Side-chain substitutions in a minibinder against YuxK

The target was the predicted thiol-disulfide oxidoreductase YuxK (DCC family) from Marinilabiliaceae.

Target sequence: MKQYKVFFDGYCVLCTRFANILLKRIGASVDLIPMQSSRGKYDLEELGVMSDPDEIILVNDNEVYRGAKAVLFLMKEAGGFWKMGAGLIQLLPGWIINRGYRVVARNRYGWFGKRDTCYIPL

Starting binder sequence: HMGLKKIIINLKKIIKNIIEGDKYMEKADKIFDERNKAYYDYEETGDYEKYYKARQKELKEGFSYIDKFADKMDNVEGYIMKIKAIIAAQ

Computed backbone of the complex, before any changes:
């Protein structure tokens, strides 16, 4: 039933806003798990995947996508405006996409804010 | 000349809709944050009624604001498509 596991920074306002958009757009297909939650820590350990709050992690069957690749995949799954945005971004060279992702990730708390407690999407 | 003026008009509409969308996202986010805090308060104290009320507000009002945000983003997509058409007509 749930096709994707998405691990994200539960303290990041930007990341949790993205999570709620995904819940609305593809909620039946996506399991949204904060990395800092007990479940997030357990699932990542069981998968042998190192967590990094700066990087969204998407697990789909045997595939692990991180960072910009994960975000672009999820935007395409969300459809509409998000799919168009992903398509436009993918016209850029990969190094530009990755640099942009790292700049946003490095500044996410300062630009968008940080939550006092780990956000659990429901 | 005329194509450029039309492109600028559509870009201004894109910016307006992004700004309006952000306002709805901020409203949704306040409700989501209240529900999240109520969740932890329930786990700590057993106060189910406060959590239940916050959860209902999230489902009814919070996600309604997400729908309004989505409407503004649909408008943005539409204006981007108009710009594409103007460029293709040049």
């Amino acid at each position: 039933m749930k096709q994707y596991k998405v691990f994200f920074d539960g303290y990041c306002v930007l990341c949790t806003r993205f999570a709620n958009i995904l819940l609305k757009r593809i909620g039946a297909s996506v399991d949204l798990i904060p990395m800092q939650s007990s479940r997030g820590k357990y699932d990542l350990e069981e998968l042998g995947v190192m967590s990094d709050p700066d990087e969204i992690i998407l697990v789909n069957d045997n595939e692990v996508y991180r960072g910009a690749k994960a975000v672009l995949f999820l935007m395409k799954e969300a459809g509409g405006f998000w799919k168009m945005g992903a398509g436009l971004i993918q016209l850029l060279p990969g190094w530009i996409i990755n640099r942009g992702y790292r700049v946003v990730a490095r500044n996410r708390y300062g630009w968008f804010g940080k939550r006092d407690t780990c956000y659990i999407p429901l | 000349h005329m194509g450029l003026k039309k492109i600028i008009i559509n870009l201004k509409k894109i910016i307006k809709n992004i700004i309006e969308g952000d306002k709805y996202m901020e409203k949704a986010d306040k409700i989501f944050d209240e529900r999240n805090k109520a969740y932890y308060d329930y786990e700590e104290t057993g106060d189910y009624e406060k959590y239940y009320k916050a959860r209902q507000k999230e489902l009814k009002e919070g996600f309604s604001y997400i729908d309004k945000f989505a409407d503004k983003m649909d408008n943005v997509e539409g204006y981007i498509m108009k710009i594409k058409a103007i460029i293709a007509a040049q």

All structures and effects on binding were computed with a model, and none was measured.

1. The first round combined D29N and R35D in binder helix 1 with I80D in helix 2. D29 had formed salt bridges with target R17 and R115, R35 had hydrogen-bonded to the target's I120 backbone, and I80 had rested on target M84. The calculation strongly disfavored the set. No reliable complex emerged, so the cause was uncertain, though lost ion pairs and a charge beside methionine were plausible costs.

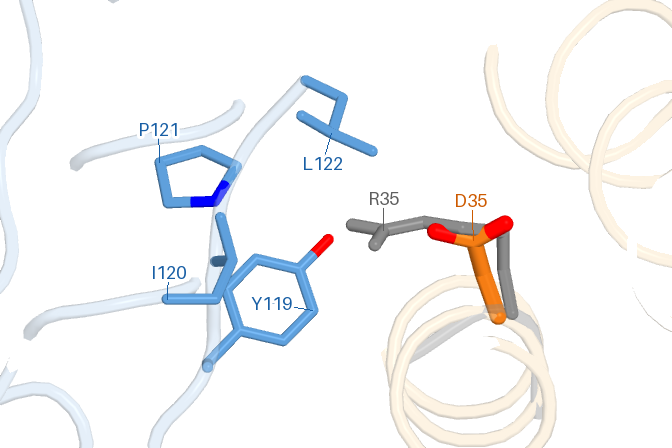
R35D laid onto the earlier design's pose, with the old side chain gray, the new one orange and target Y119, I120, P121 and L122 blue. These views use one predicted model apiece and draw its polar contacts as dashes; the text follows the consensus of the predictions, so the two can differ.

2. E26K and R35H both changed helix 1, where E26 had grazed target R17 and R35 had engaged target I120 and L122. The pair was predicted to destabilize the complex greatly. K26 remained peripheral, while H35 only brushed the target loop and lost the backbone hydrogen bond. Histidine was probably a poor substitute for the longer, more flexible arginine.

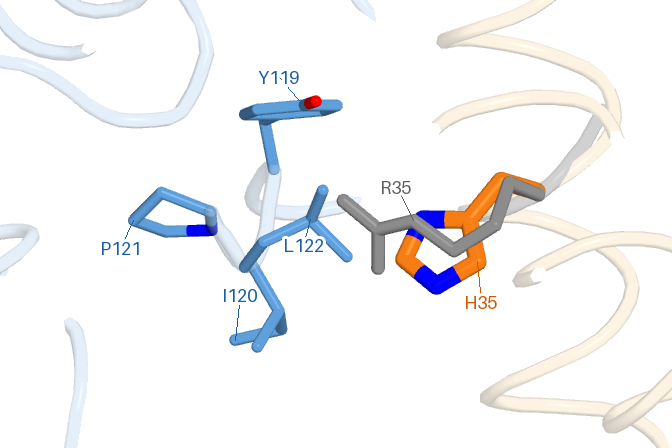
R35H beside target I120, P121 and L122.

3. D29F, F32L and M73F replaced the aspartate paired with target R17 and R115, the ring against target N20 and Y119, and the methionine on target F81. These substitutions were expected to hurt badly. F29 lay against target R17, N20 and I21, L32 kept only N20, and F73 still met F81. Removing a charge between two arginines was a likely cost, though it was not tested alone.

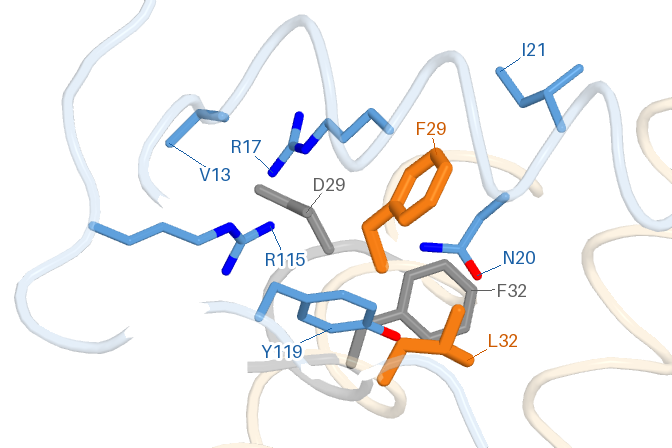
D29F and F32L with target R17, N20, I21, R115 and Y119.

4. M2I and E26K in helix 1 accompanied A70L in helix 2. Neither M2 nor A70 had made steady contact, and E26 had only skimmed target R17. The calculation favored this variant, which became the parent sequence. I2 and K26 added no contacts, but L70 reached target K24, R25 and W82. Leucine probably filled space between the tryptophan ring and the hydrocarbon stems of the basic residues, although its contribution was not isolated.

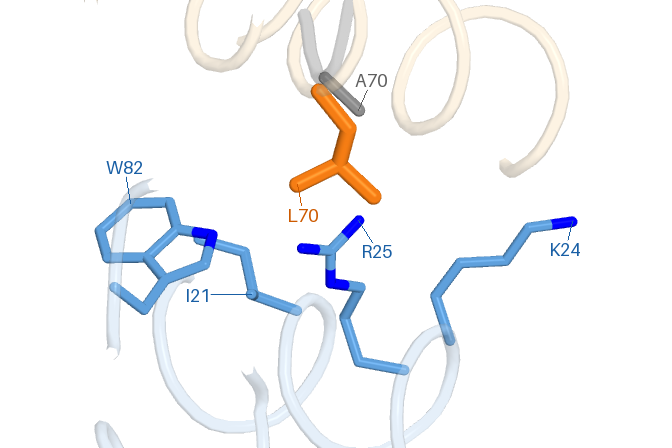
A70L among target I21, K24, R25 and W82.

5. M73F and D74F altered neighbors in helix 2. M73 had lain against target F81 and W82, while D74 had lightly touched target R25 and F81. A large destabilization was predicted. F73 kept W82 and F74 took F81, but binder F69, L70 and V76 lost packing on target W82, K24 and F81, respectively. The rigid rings may have crowded a patch that flexible methionine had fitted.

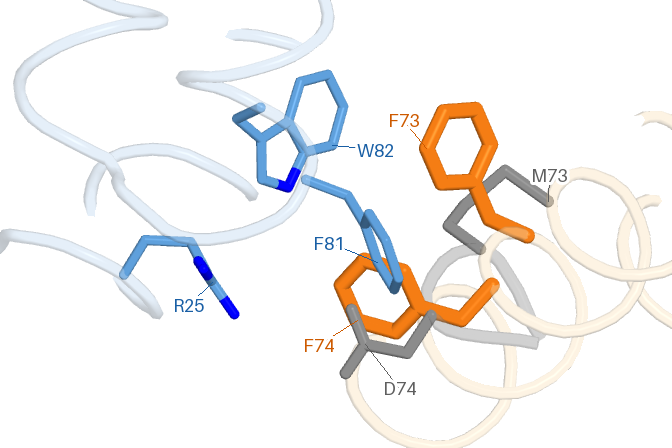
M73F and D74F with target R25, F81 and W82.

6. Next came D22Y, at a helix 1 position that had grazed target R17, and M73W, at the methionine spanning target F81 and W82. The pair was heavily disfavored by the calculation. Y22 stayed marginal, and W73 touched only F81. Binder F69 and L70 again lost packing, and D29 lost its bridge to target R115. The repetition suggested that a ring at position 73 disturbed its neighbors.

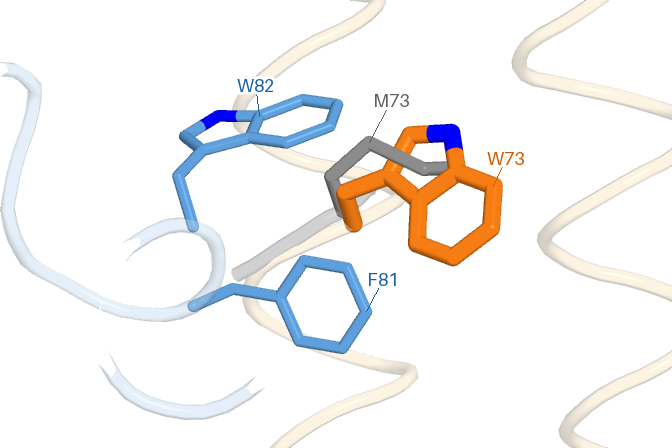
M73W beside target F81 and W82.

7. This round brought F32Q, R35H and L70E. F32 had contacted target N20 and Y119, R35 the target's I120 backbone, and L70 target K24, R25 and W82. The combination was expected to hurt. Q32 hydrogen-bonded to target R115, H35 traded its hydrogen bond for packing, and E70 formed salt bridges with K24 and R25. Binder M25 and F69 lost contact with target I21, so the new polar contacts may not have repaid the lost hydrophobic ones.

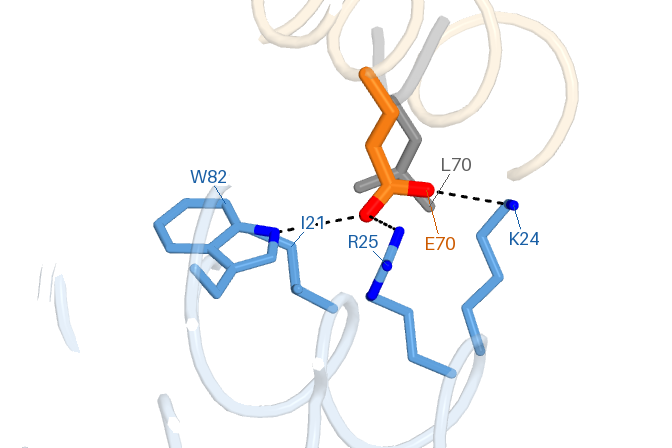
L70E with target I21, K24, R25 and W82.

8. N36H and Y40N changed the part of helix 1 facing the target's C-terminal loop. N36 had hydrogen-bonded to target T117 and the backbone of C118 and I120, and Y40 to the C118 backbone. The substitutions were predicted to destabilize the complex severely. Both new residues bonded to T117, but their backbone bonds were gone. Asparagine's compact amide, both donor and acceptor, had probably matched the loop's spacing from position 36.

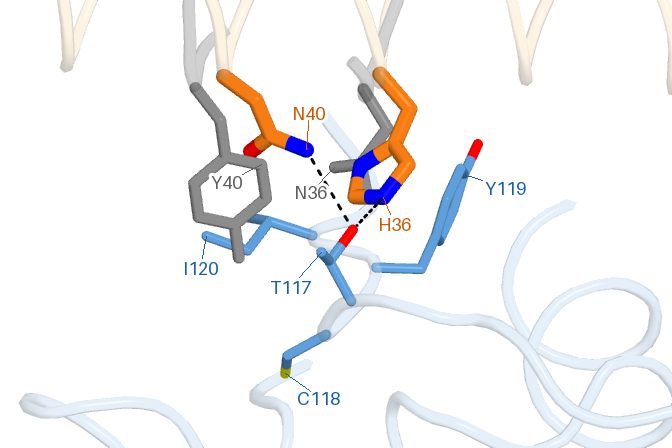
N36H and Y40N along target T117, C118, Y119 and I120.

9. D29E lengthened the partner of target R17 and R115, L70A trimmed the leucine on target K24, R25 and W82, and I80N replaced the contact with target M84. The calculation disfavored them by a wide margin. The binder could not be placed with confidence, leaving no contacts to interpret, but lost hydrophobic surface on helix 2 may have contributed.

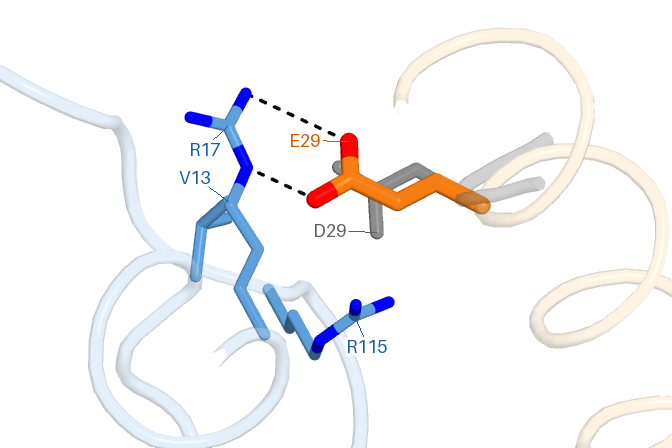
D29E near target V13, R17 and R115.

10. F32Q in helix 1 was paired with E58F in helix 2. F32 had leaned on target N20 and Y119, while E58 had hydrogen-bonded to Y119 and touched target L122. Predicted to stabilize the complex, both entered the parent sequence. Q32 hydrogen-bonded to N20 and lay against target R115 and Y119, F58 covered L122, and binder D29 and R35 gained backbone hydrogen bonds with target R115 and P121. Glutamine plausibly suited its partly polar surroundings, and phenylalanine the leucine, but neither could be credited alone.

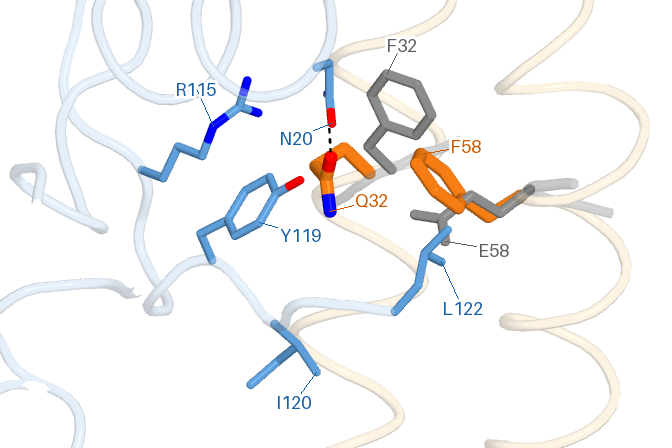
F32Q and E58F with target N20, R115, Y119 and L122.

11. L59K and L70E put charges in place of two helix 2 leucines. L59 had touched target L122, and L70 target I21, K24 and W82. The pair was disfavored by the calculation. K59 made no lasting contact, and although E70 paired with target K24 and R25, binder F69 lost I21 and M73 lost W82. Complementary charge again seemed a poor exchange for nonpolar packing.

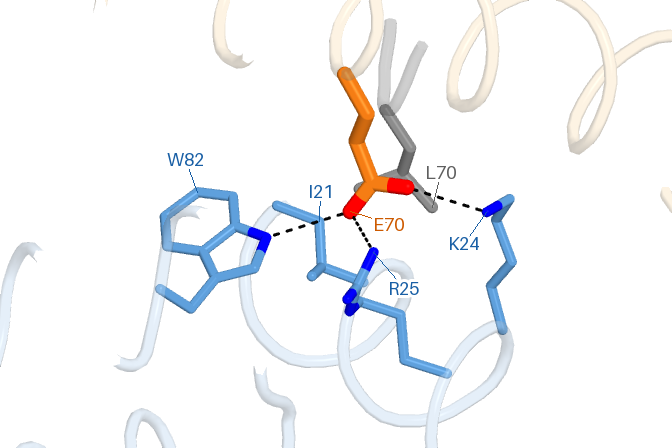
L70E facing target I21, K24, R25 and W82.

12. M25S shortened a helix 1 residue lying on target R17, and I66W enlarged a helix 2 residue against target N20 and K24. Together they were expected to hurt. S25 scarcely reached R17, while W66 contacted target R17, N20 and L122. Binder D29 and N36 lost backbone hydrogen bonds with target R115 and C118, suggesting that the loop had shifted, perhaps around the bulky tryptophan.

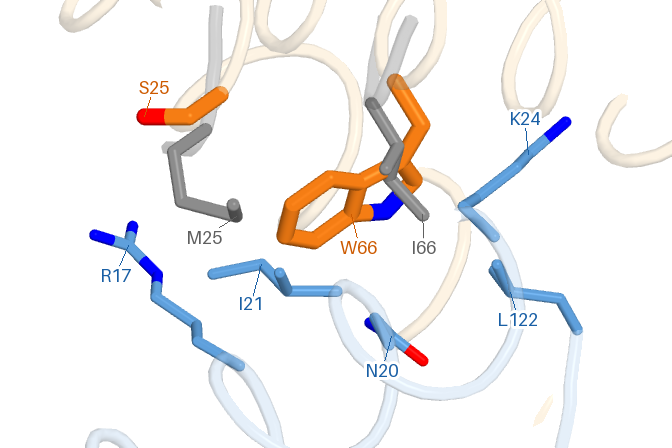
I66W and M25S with target R17, N20, K24 and L122.

13. F58Y and E77K both lay in helix 2. F58 had covered target L122, and E77 had rested on target G80, F81 and M84, bonding to the F81 backbone. Predicted stability was essentially unchanged, and the parent sequence was kept. Y58 added a hydrogen bond to target N20, K77 retained the packing, and binder D74 took over the backbone bond. Position 77 apparently depended more on its aliphatic stem than on its charge, unless the substitutions offset each other.

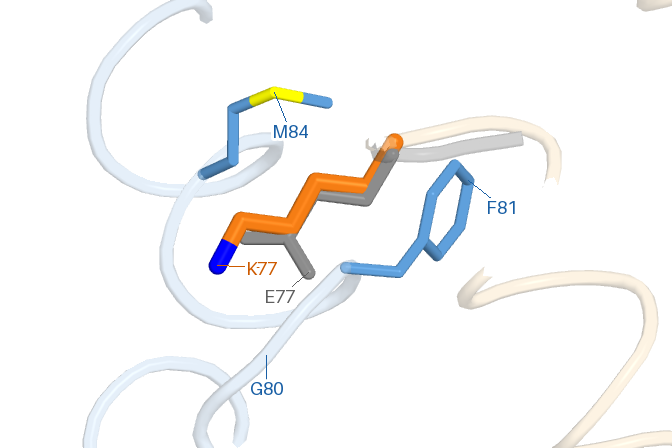
E77K against target G80, F81 and M84.

14. R35H, E61Q and E77F followed. R35 had bonded to the backbone of target I120 and P121, E61 in helix 2 had lacked a steady partner, and E77 had spanned target G80, F81 and M84. The calculation strongly disfavored the result. H35 kept the I120 bond but lost P121, Q61 remained unengaged, and F77 touched only F81. Histidine's shorter reach and the narrower contact at position 77 could both have mattered.

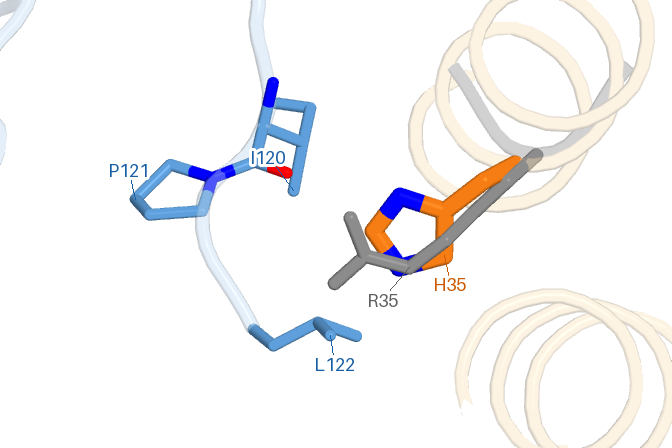
R35H next to target I120, P121 and L122.

15. D29M, L70E and I80W replaced the partner of target R17 and R115, the leucine on target I21, K24 and W82, and the isoleucine on target M84. They were predicted to destabilize the complex. M29 touched target T16 and R17 without salt bridges, E70 paired with target R25, and W80 extended to target L88. The added surface probably failed to offset losing the aspartate and leucine.

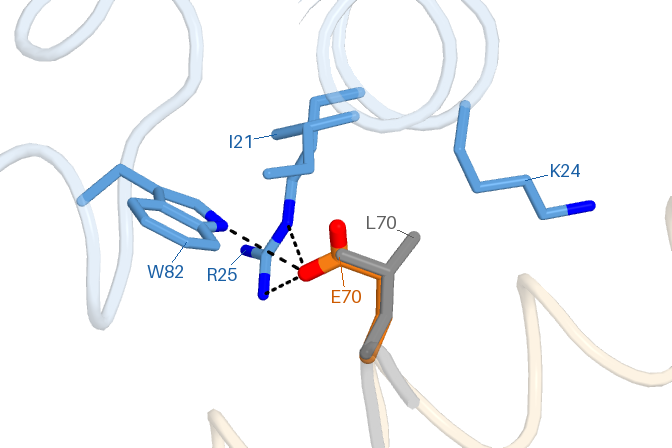
L70E beside target I21, K24, R25 and W82.

16. M25L, F58L and F63A changed residues that had contacted, respectively, target R17, target L122, and target L23, K24 and L122. The set was expected neither to help nor to hurt appreciably, so the parent sequence stayed. Both leucines kept their predecessors' partners, A63 made a backbone hydrogen bond with K24, and binder I66 reached L122. That rearrangement may have compensated for the missing rings.

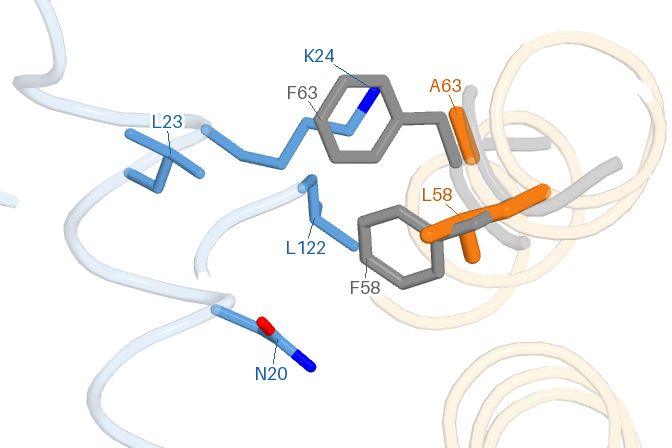
F63A and F58L with target N20, L23, K24 and L122.

17. D29E, D67P and M73V were combined. D29 had paired with target R17 and R115, D67 in helix 2 had paired with target K24, and M73 had spanned target F81 and W82. The variant was sharply disfavored by the calculation. No dependable arrangement was found, so contacts offered no explanation. Proline could have distorted the helix, and glutamate, also present in round 9, may have misplaced the charge.

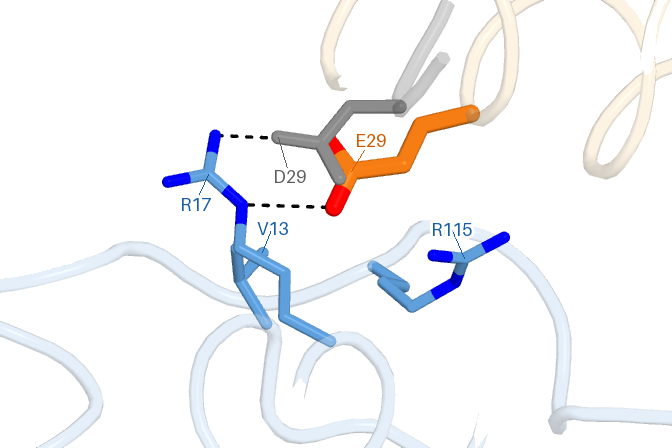
D29E with target V13, R17 and R115.

18. N36Q, Y40R and D67H replaced the amide bonded to the backbone of target C118 and I120, the ring over target T117, C118 and I120, and the aspartate paired with target K24. They were expected to hurt greatly. Q36 bonded to T117 and C118 but no longer to I120, R40 touched only T117, and H67 met K24 without a salt bridge. Binder R35 also lost its bond to target P121, so the longer amide may have shifted the loop's alignment.

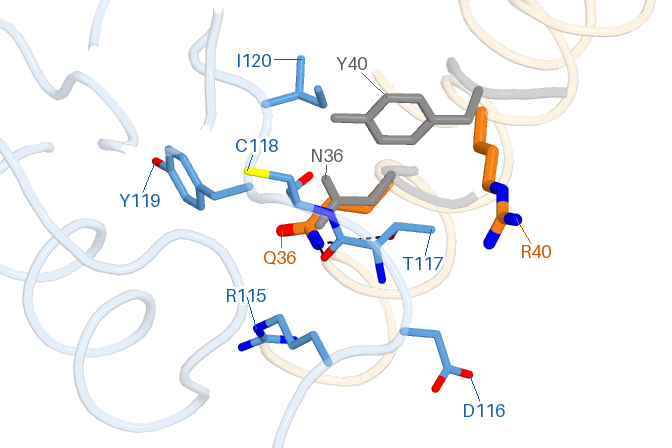
N36Q and Y40R along target R115, T117, C118, Y119 and I120.

The best design overall was the parent sequence from round 10, carrying M2I, E26K, F32Q, E58F and A70L. The calculation favored it greatly over the start, and its interface was predicted with confidence.

Final binder sequence: HIGLKKIIINLKKIIKNIIEGDKYMKKADKIQDERNKAYYDYEETGDYEKYYKARQKFLKEGFSYIDKFLDKMDNVEGYIMKIKAIIAAQ

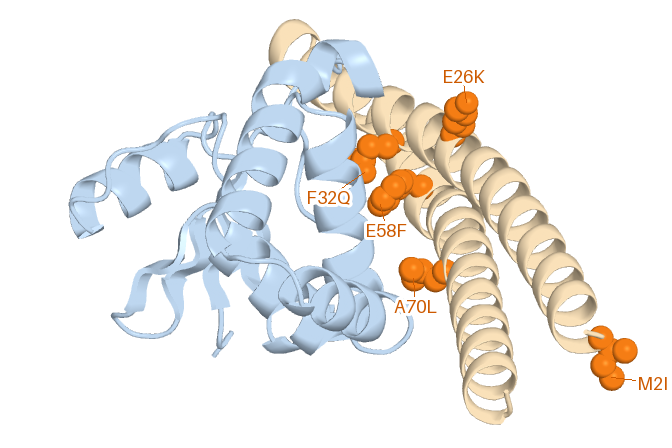
The final complex, with the target pale blue, the binder pale orange and side chains that differ from the start as orange spheres.

Because substitutions always came in groups, preferences at single positions remained inferences. On binder helix 1, the predictions favored precisely sized polar side chains: aspartate at 29 for target R17 and R115, supported by the unvaried D33, and arginine at 35 and asparagine at 36 for the target loop's backbone. Tyrosine at 40 covered that loop, and glutamine at 32 was favored when paired with phenylalanine at 58.

On binder helix 2, the predictions favored mostly nonpolar packing: residues 58 and 59 on target L122, leucine at 70 against target I21, K24 and W82, flexible methionine at 73 across target F81 and W82, and isoleucine at 80 on target M84. Binder F69 and V76 extended this surface, while D67 and D74 paired with target K24 and R25. Binder positions 25, 58, 63 and 77 tolerated some variation. The predictions argued against replacing binder D29, R35 or N36, placing an aromatic ring at 73, or putting glutamate at 70, even though it formed salt bridges there.